Researcher: The target is a hepatic lectin-like protein from Neocloeon triangulifer: MERVEKYLNEMFNKLIEKQIDQVLEKDTEMEEKRRNDRGKLDALANIAERHIQVTESTLLECNLARSSNLTELSNGKNYSFHQTRANWTFASEFCSKKGLNLATITDENDAQVVAAEGRRIYNDGWWVSARNVEREFQWLDGSVLELDSPLWRDGTDKTKDCVYIYNYSNGKLRSRACNENLPFICELPSECY

The starting binder is a 63-residue minibinder: NKNGKISFKDREYLMEIKLKLDKKQLSLIKRLLAVPEDSPESIKIKAQIIATFMQIEEVRKML

How does it sit?

Modeller: Every structure and binding effect here is computed, not measured. The binder's first helix follows the target's helical surface from Arg66 to Leu41, while its second lies against the target's N-terminal helix, around Phe12. Residues are the binder's unless marked as the target's.

Researcher: Could E12Y boost binding?

Modeller: No, a large drop is predicted. Glu12, in the first helix, hydrogen-bonds to target Asn63; with tyrosine, no reliable complex emerges. The rigid ring may be hard to accommodate.

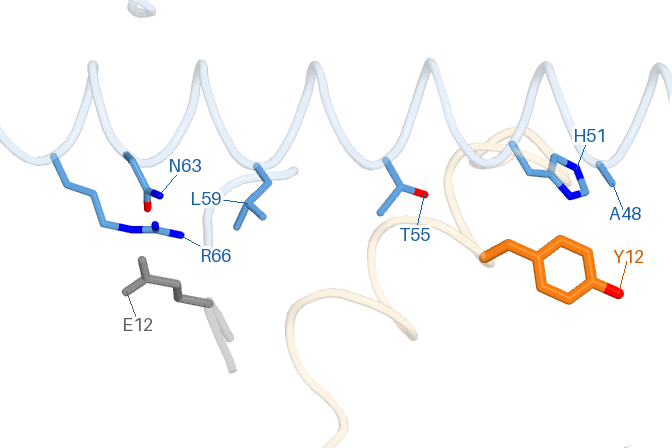
E12Y on the parent's pose near target Leu59, Asn63 and Arg66, with the old side chain gray, the new orange and target residues blue. The close-ups each come from a single predicted structure, whose polar contacts are dashed; some don't hold up in repeat predictions, and the text doesn't count them.

Researcher: I'm thinking about I6F+K30R+K46E+I50F. Worth it?

Modeller: Probably not; predicted binding falls sharply, and the placement becomes uncertain. Lys46 normally hydrogen-bonds to target Asn9, and Ile50 rests on target Met11 and Phe12. Charge reversal or crowding could disturb this patch, but no mutation is isolated.

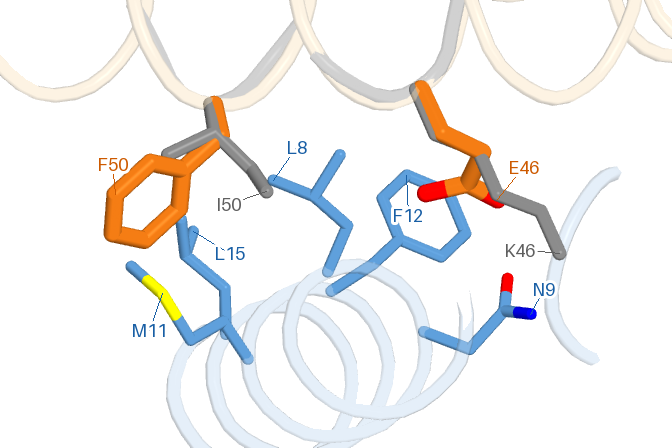
I50F and K46E on the parent's pose, near target Asn9, Met11 and Phe12.

Researcher: Is I29W+K46I+I49F+I50F predicted to strengthen or weaken binding?

Modeller: To weaken it greatly, with no dependable pose. Ile29 sits against target Leu44 and Ala45, and the other three touch target Phe12. Together, the aromatic replacements may overfill the interface.

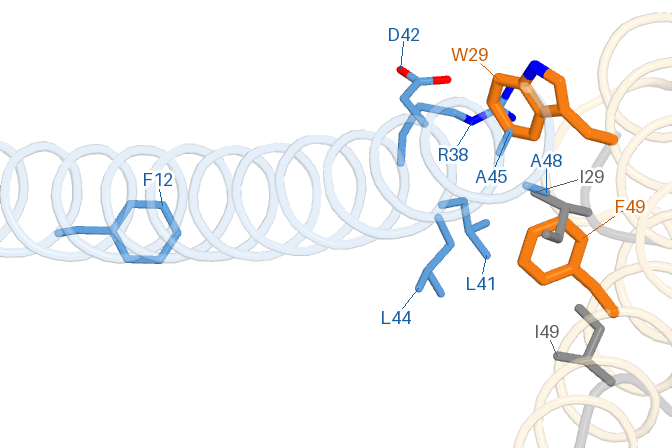
I29W and I49F with target Phe12, Leu44 and Ala45.

Researcher: Would I6L bind weaker than the parent sequence, or stronger?

Modeller: Stronger, by prediction, so it joins the parent sequence. Neither residue at this loop position touches the target consistently, so contacts don't explain the gain.

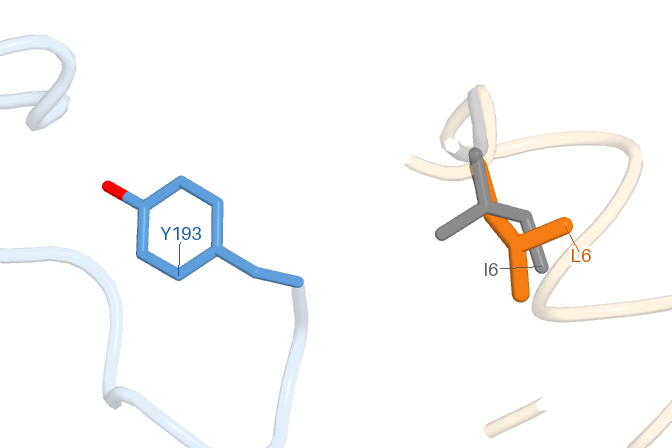
I6L with target Tyr193.

Researcher: Would you expect L33K to help engage the target?

Modeller: No, I expect it to hinder engagement. Lysine keeps leucine's contact with target Leu41 and forms a salt bridge to target Asp42, but loses packing and a backbone hydrogen bond with target Arg38. Phe53 also leaves target Gln19. The new charge pair apparently doesn't compensate.

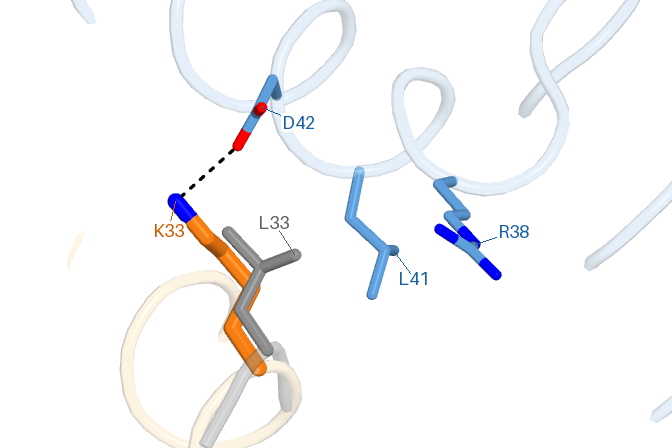
L33K with target Arg38, Leu41 and Asp42.

Researcher: Could L19Q improve affinity?

Modeller: No, predicted affinity drops steeply, with no convincing pose. Leu19 lies mid-interface against target Ile52, Thr55 and Glu56, where burying a polar amide is probably costly.

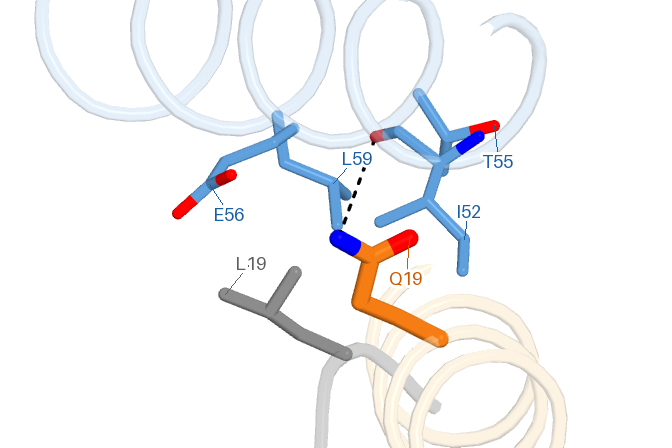
L19Q with target Ile52, Thr55, Glu56 and Leu59.

Researcher: Is V35A worth making?

Modeller: Probably not; binding is predicted to fall. Val35, in the connecting loop, only grazes target Arg38, and alanine makes no lasting contact. Phe53 again leaves target Gln19, hinting at an indirect effect.

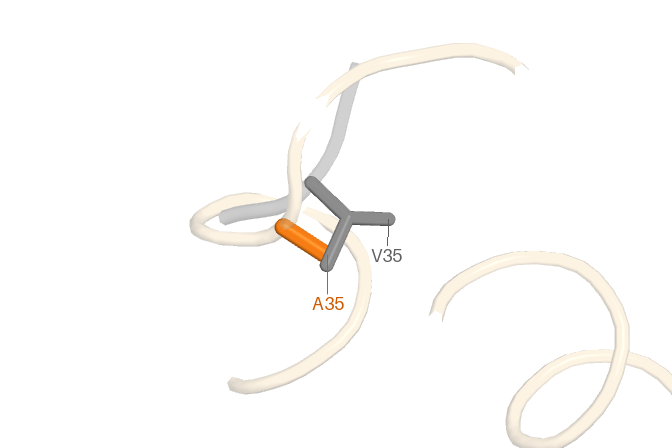
V35A, with no target residue near enough to draw.

Researcher: Should F8Y+R11E+E16D+L26A strengthen or weaken binding?

Modeller: It is predicted to weaken it severely, leaving the pose unresolved. Phe8 and Arg11 normally meet target Tyr193, Glu16 touches target Leu59, and Leu26 spans target Ala45 to Ile52. Shortened side chains may leave gaps, though the four effects can't be separated.

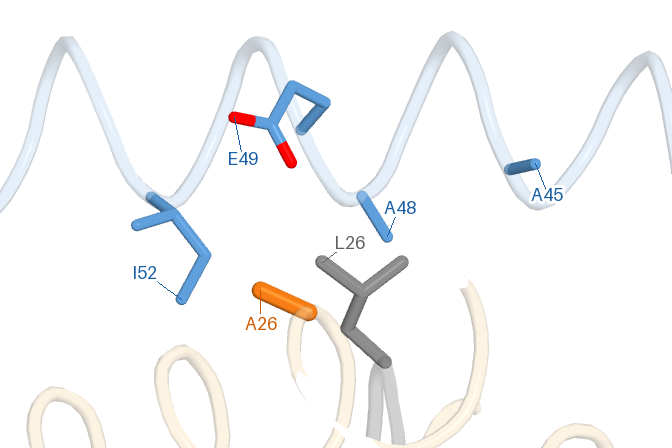
L26A with target Ala45, Ala48, Glu49 and Ile52.

Researcher: Would N1S+E12M+M15A+D22Q bind weaker or stronger than the parent sequence?

Modeller: Stronger, the predictions say, and all four carry forward. Met12 trades the hydrogen bond to target Asn63 for packing on target Leu59 and Cys62. Ala15 touches target Leu59, where methionine met target Thr55 and Thr58. Gln22 keeps the hydrogen bond to target Thr55 and leans on target His51; Ser1 makes no regular contact. Better nonpolar packing is plausible, but the credit belongs to the set.

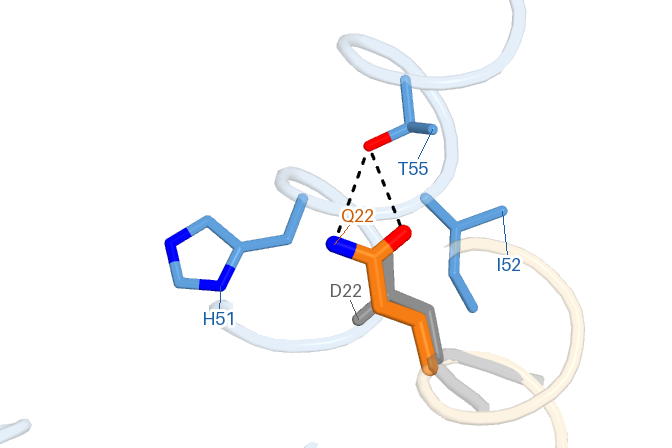
D22Q with target His51, Ile52 and Thr55.

Researcher: Do you expect I49E to help engagement?

Modeller: No, it is predicted to hinder it. Ile49's packing on target Phe12 disappears and the binder shifts, with Leu32 also leaving that ring and Lys46 releasing target Asn9. A carboxylate probably suits this greasy patch poorly.

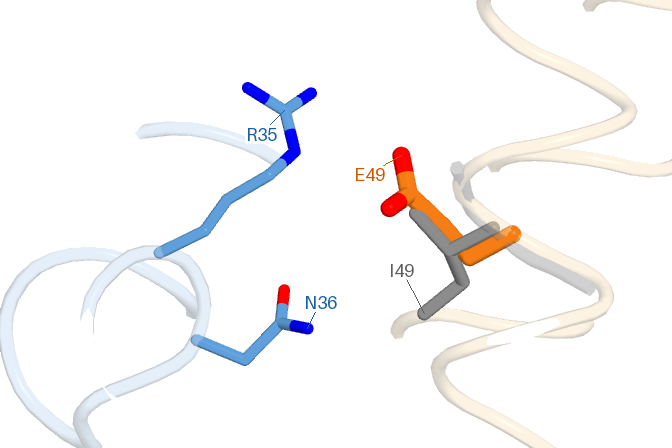
I49E with the old binder laid onto the new pose, showing target Arg35 and Asn36.

Researcher: Could L26V boost binding?

Modeller: No, a large loss is predicted. Valine keeps target Ala48 and Ile52 but no longer reaches target Ala45 or Glu49, and Gln22 loses its hydrogen bond to target Thr55. Leucine's length seems necessary to fill the space over those small alanines.

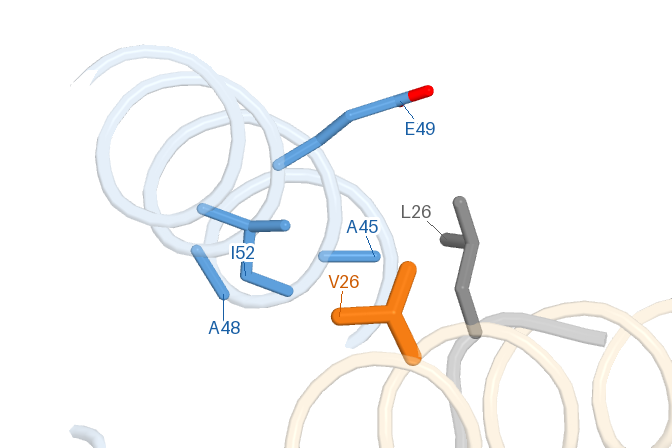
L26V with target Ala45, Ala48, Glu49 and Ile52.

Researcher: How about A15V+Q22L+A47L+F53L? Worth it?

Modeller: Probably not; predicted binding declines. Val15 still touches target Leu59, and Leu22 packs on target His51 and Ile52 but cannot hydrogen-bond to target Thr55. Positions 47 and 53 lose their hold on target Leu8, Leu15 and Gln19. Any of these losses could contribute.

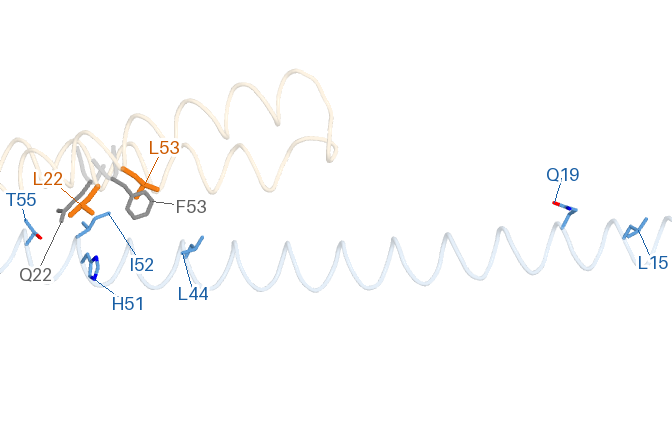
Q22L and F53L with target Leu15, Gln19, His51, Ile52 and Thr55.

Researcher: Is F53I predicted to strengthen or weaken binding?

Modeller: To weaken it. Isoleucine retains target Leu15 but misses target Gln19, suggesting that the second helix benefits from the ring's reach.

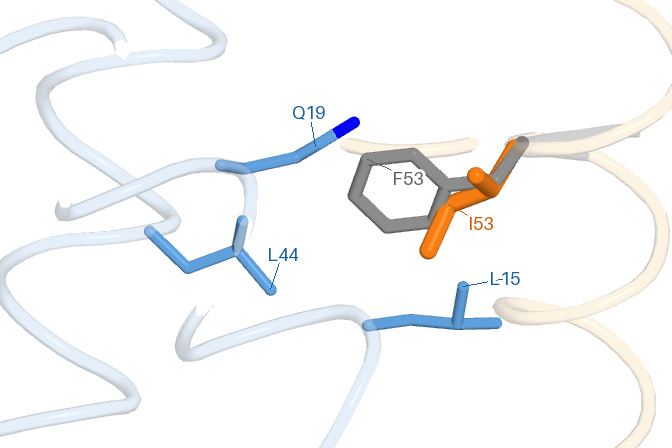
F53I with target Leu15, Gln19 and Leu44.

Researcher: Would R11H bind weaker or stronger than the parent sequence?

Modeller: Probably neither; the predictions are roughly equal, so Arg11 stays. Histidine preserves the packing and hydrogen bond to the backbone at target Tyr193, adding a hydrogen bond to target Glu191's backbone and contact with target Cys192. These bring no evident gain.

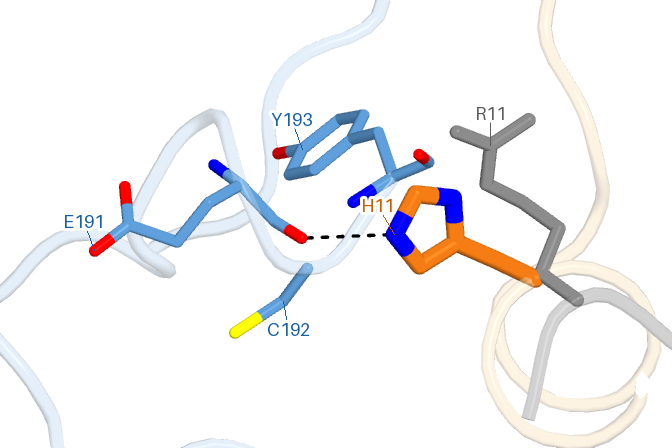
R11H with target Glu191, Cys192 and Tyr193.

Researcher: Would you expect E16Q+L33K+I43Q+F53N to help?

Modeller: No, I expect poorer engagement. Gln16 keeps target Leu59, Lys33 pairs with target Asp42, and Gln43 adds a hydrogen bond to target Asn9, but Asn53 misses target Gln19. The new polar contacts seem insufficient, consistent with the earlier single mutations at 33 and 53.

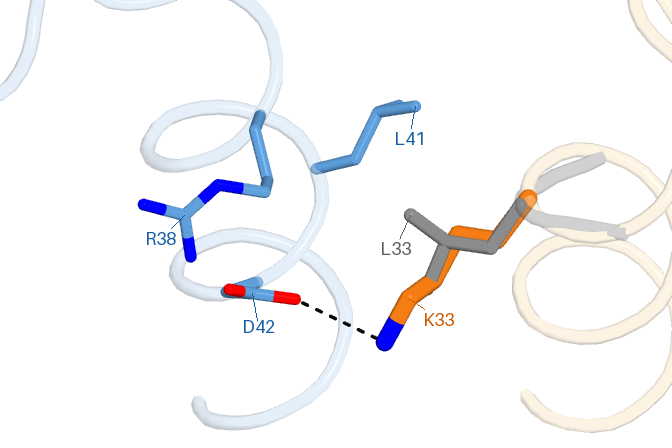
L33K with target Arg38, Leu41 and Asp42.

Researcher: Could R11F raise affinity?

Modeller: Yes, a gain is predicted, and it enters the parent sequence. Phenylalanine gives up arginine's hydrogen bond but nestles among target Thr58, Cys62, Cys192 and Tyr193, while Phe8 gains target Leu70 and Leu188. This site appears to reward nonpolar packing over hydrogen bonding.

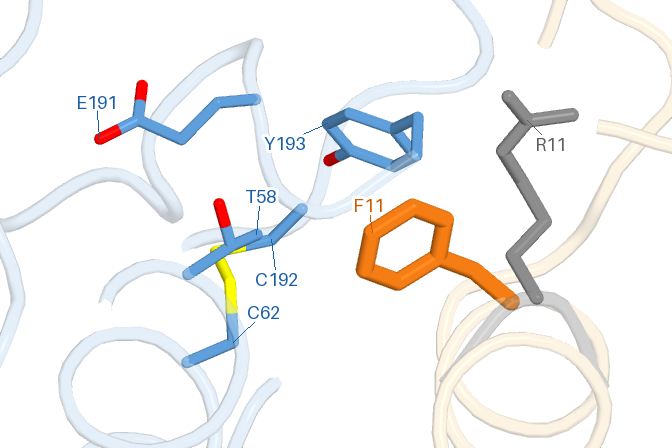
R11F with the old binder laid onto the new pose, showing target Thr58, Cys62, Cys192 and Tyr193.

Researcher: I'm considering L33D. Worth it?

Modeller: Not for binding; little change is expected, and Leu33 stays. Aspartate keeps target Leu41, loses target Arg38 and sits near the like charge of target Asp42. Since lysine fared worse, albeit in an earlier parent sequence, neither charge pairing nor the Arg38 contact explains this position.

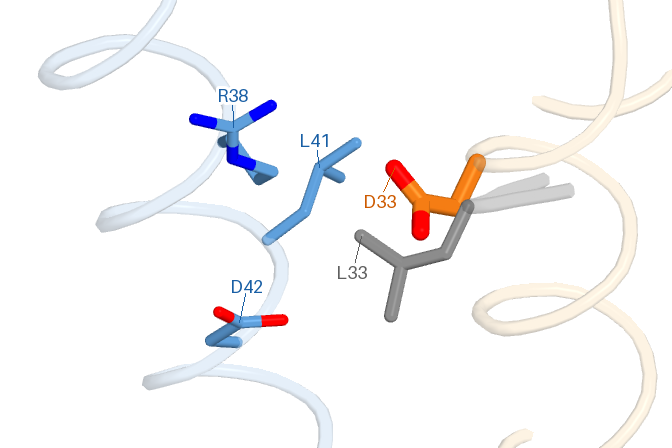
L33D with target Arg38, Leu41 and Asp42.

Researcher: Which design comes out best?

Modeller: The one carrying N1S+I6L+R11F+E12M+M15A+D22Q, with a confidently modelled interface and far better predicted binding than the start: SKNGKLSFKDFMYLAEIKLKLQKKQLSLIKRLLAVPEDSPESIKIKAQIIATFMQIEEVRKML

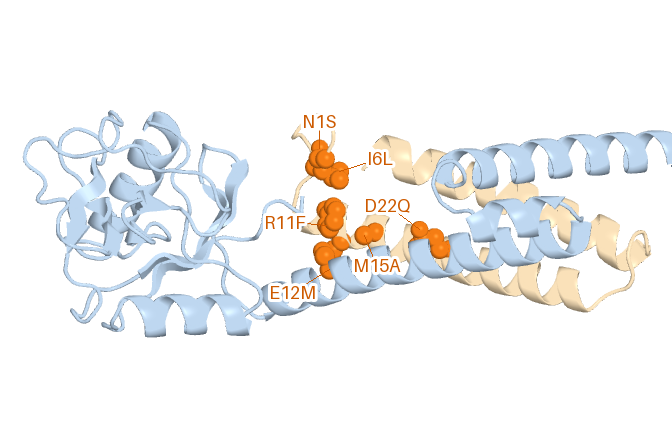
The final complex, target pale blue and binder pale orange, with side chains that differ from the start as orange spheres.

Researcher: What does this target want from a binder?

Modeller: The predictions favor well-fitted nonpolar side chains along both helices. Phe8, Phe11 and Met12 cluster around target Cys62, with Phe11 reaching target Tyr193. Leu19 and Leu26 cover the central stretch around target Ile52, the former needing hydrophobicity and the latter length. On the second helix, they favor nonpolar Ile49 against target Phe12 and aromatic Phe53 across target Leu15 and Gln19. Ala15 and a hydrogen bond from Gln22 to target Thr55 belong to the favored design, though neither is tested alone.

The predictions argue against polar replacements at 19 or 49, smaller residues at 26, 35 or 53, tyrosine at 12, and several bulky substitutions together around target Phe12. Adding a salt bridge or hydrogen bond does not by itself promise better predicted binding.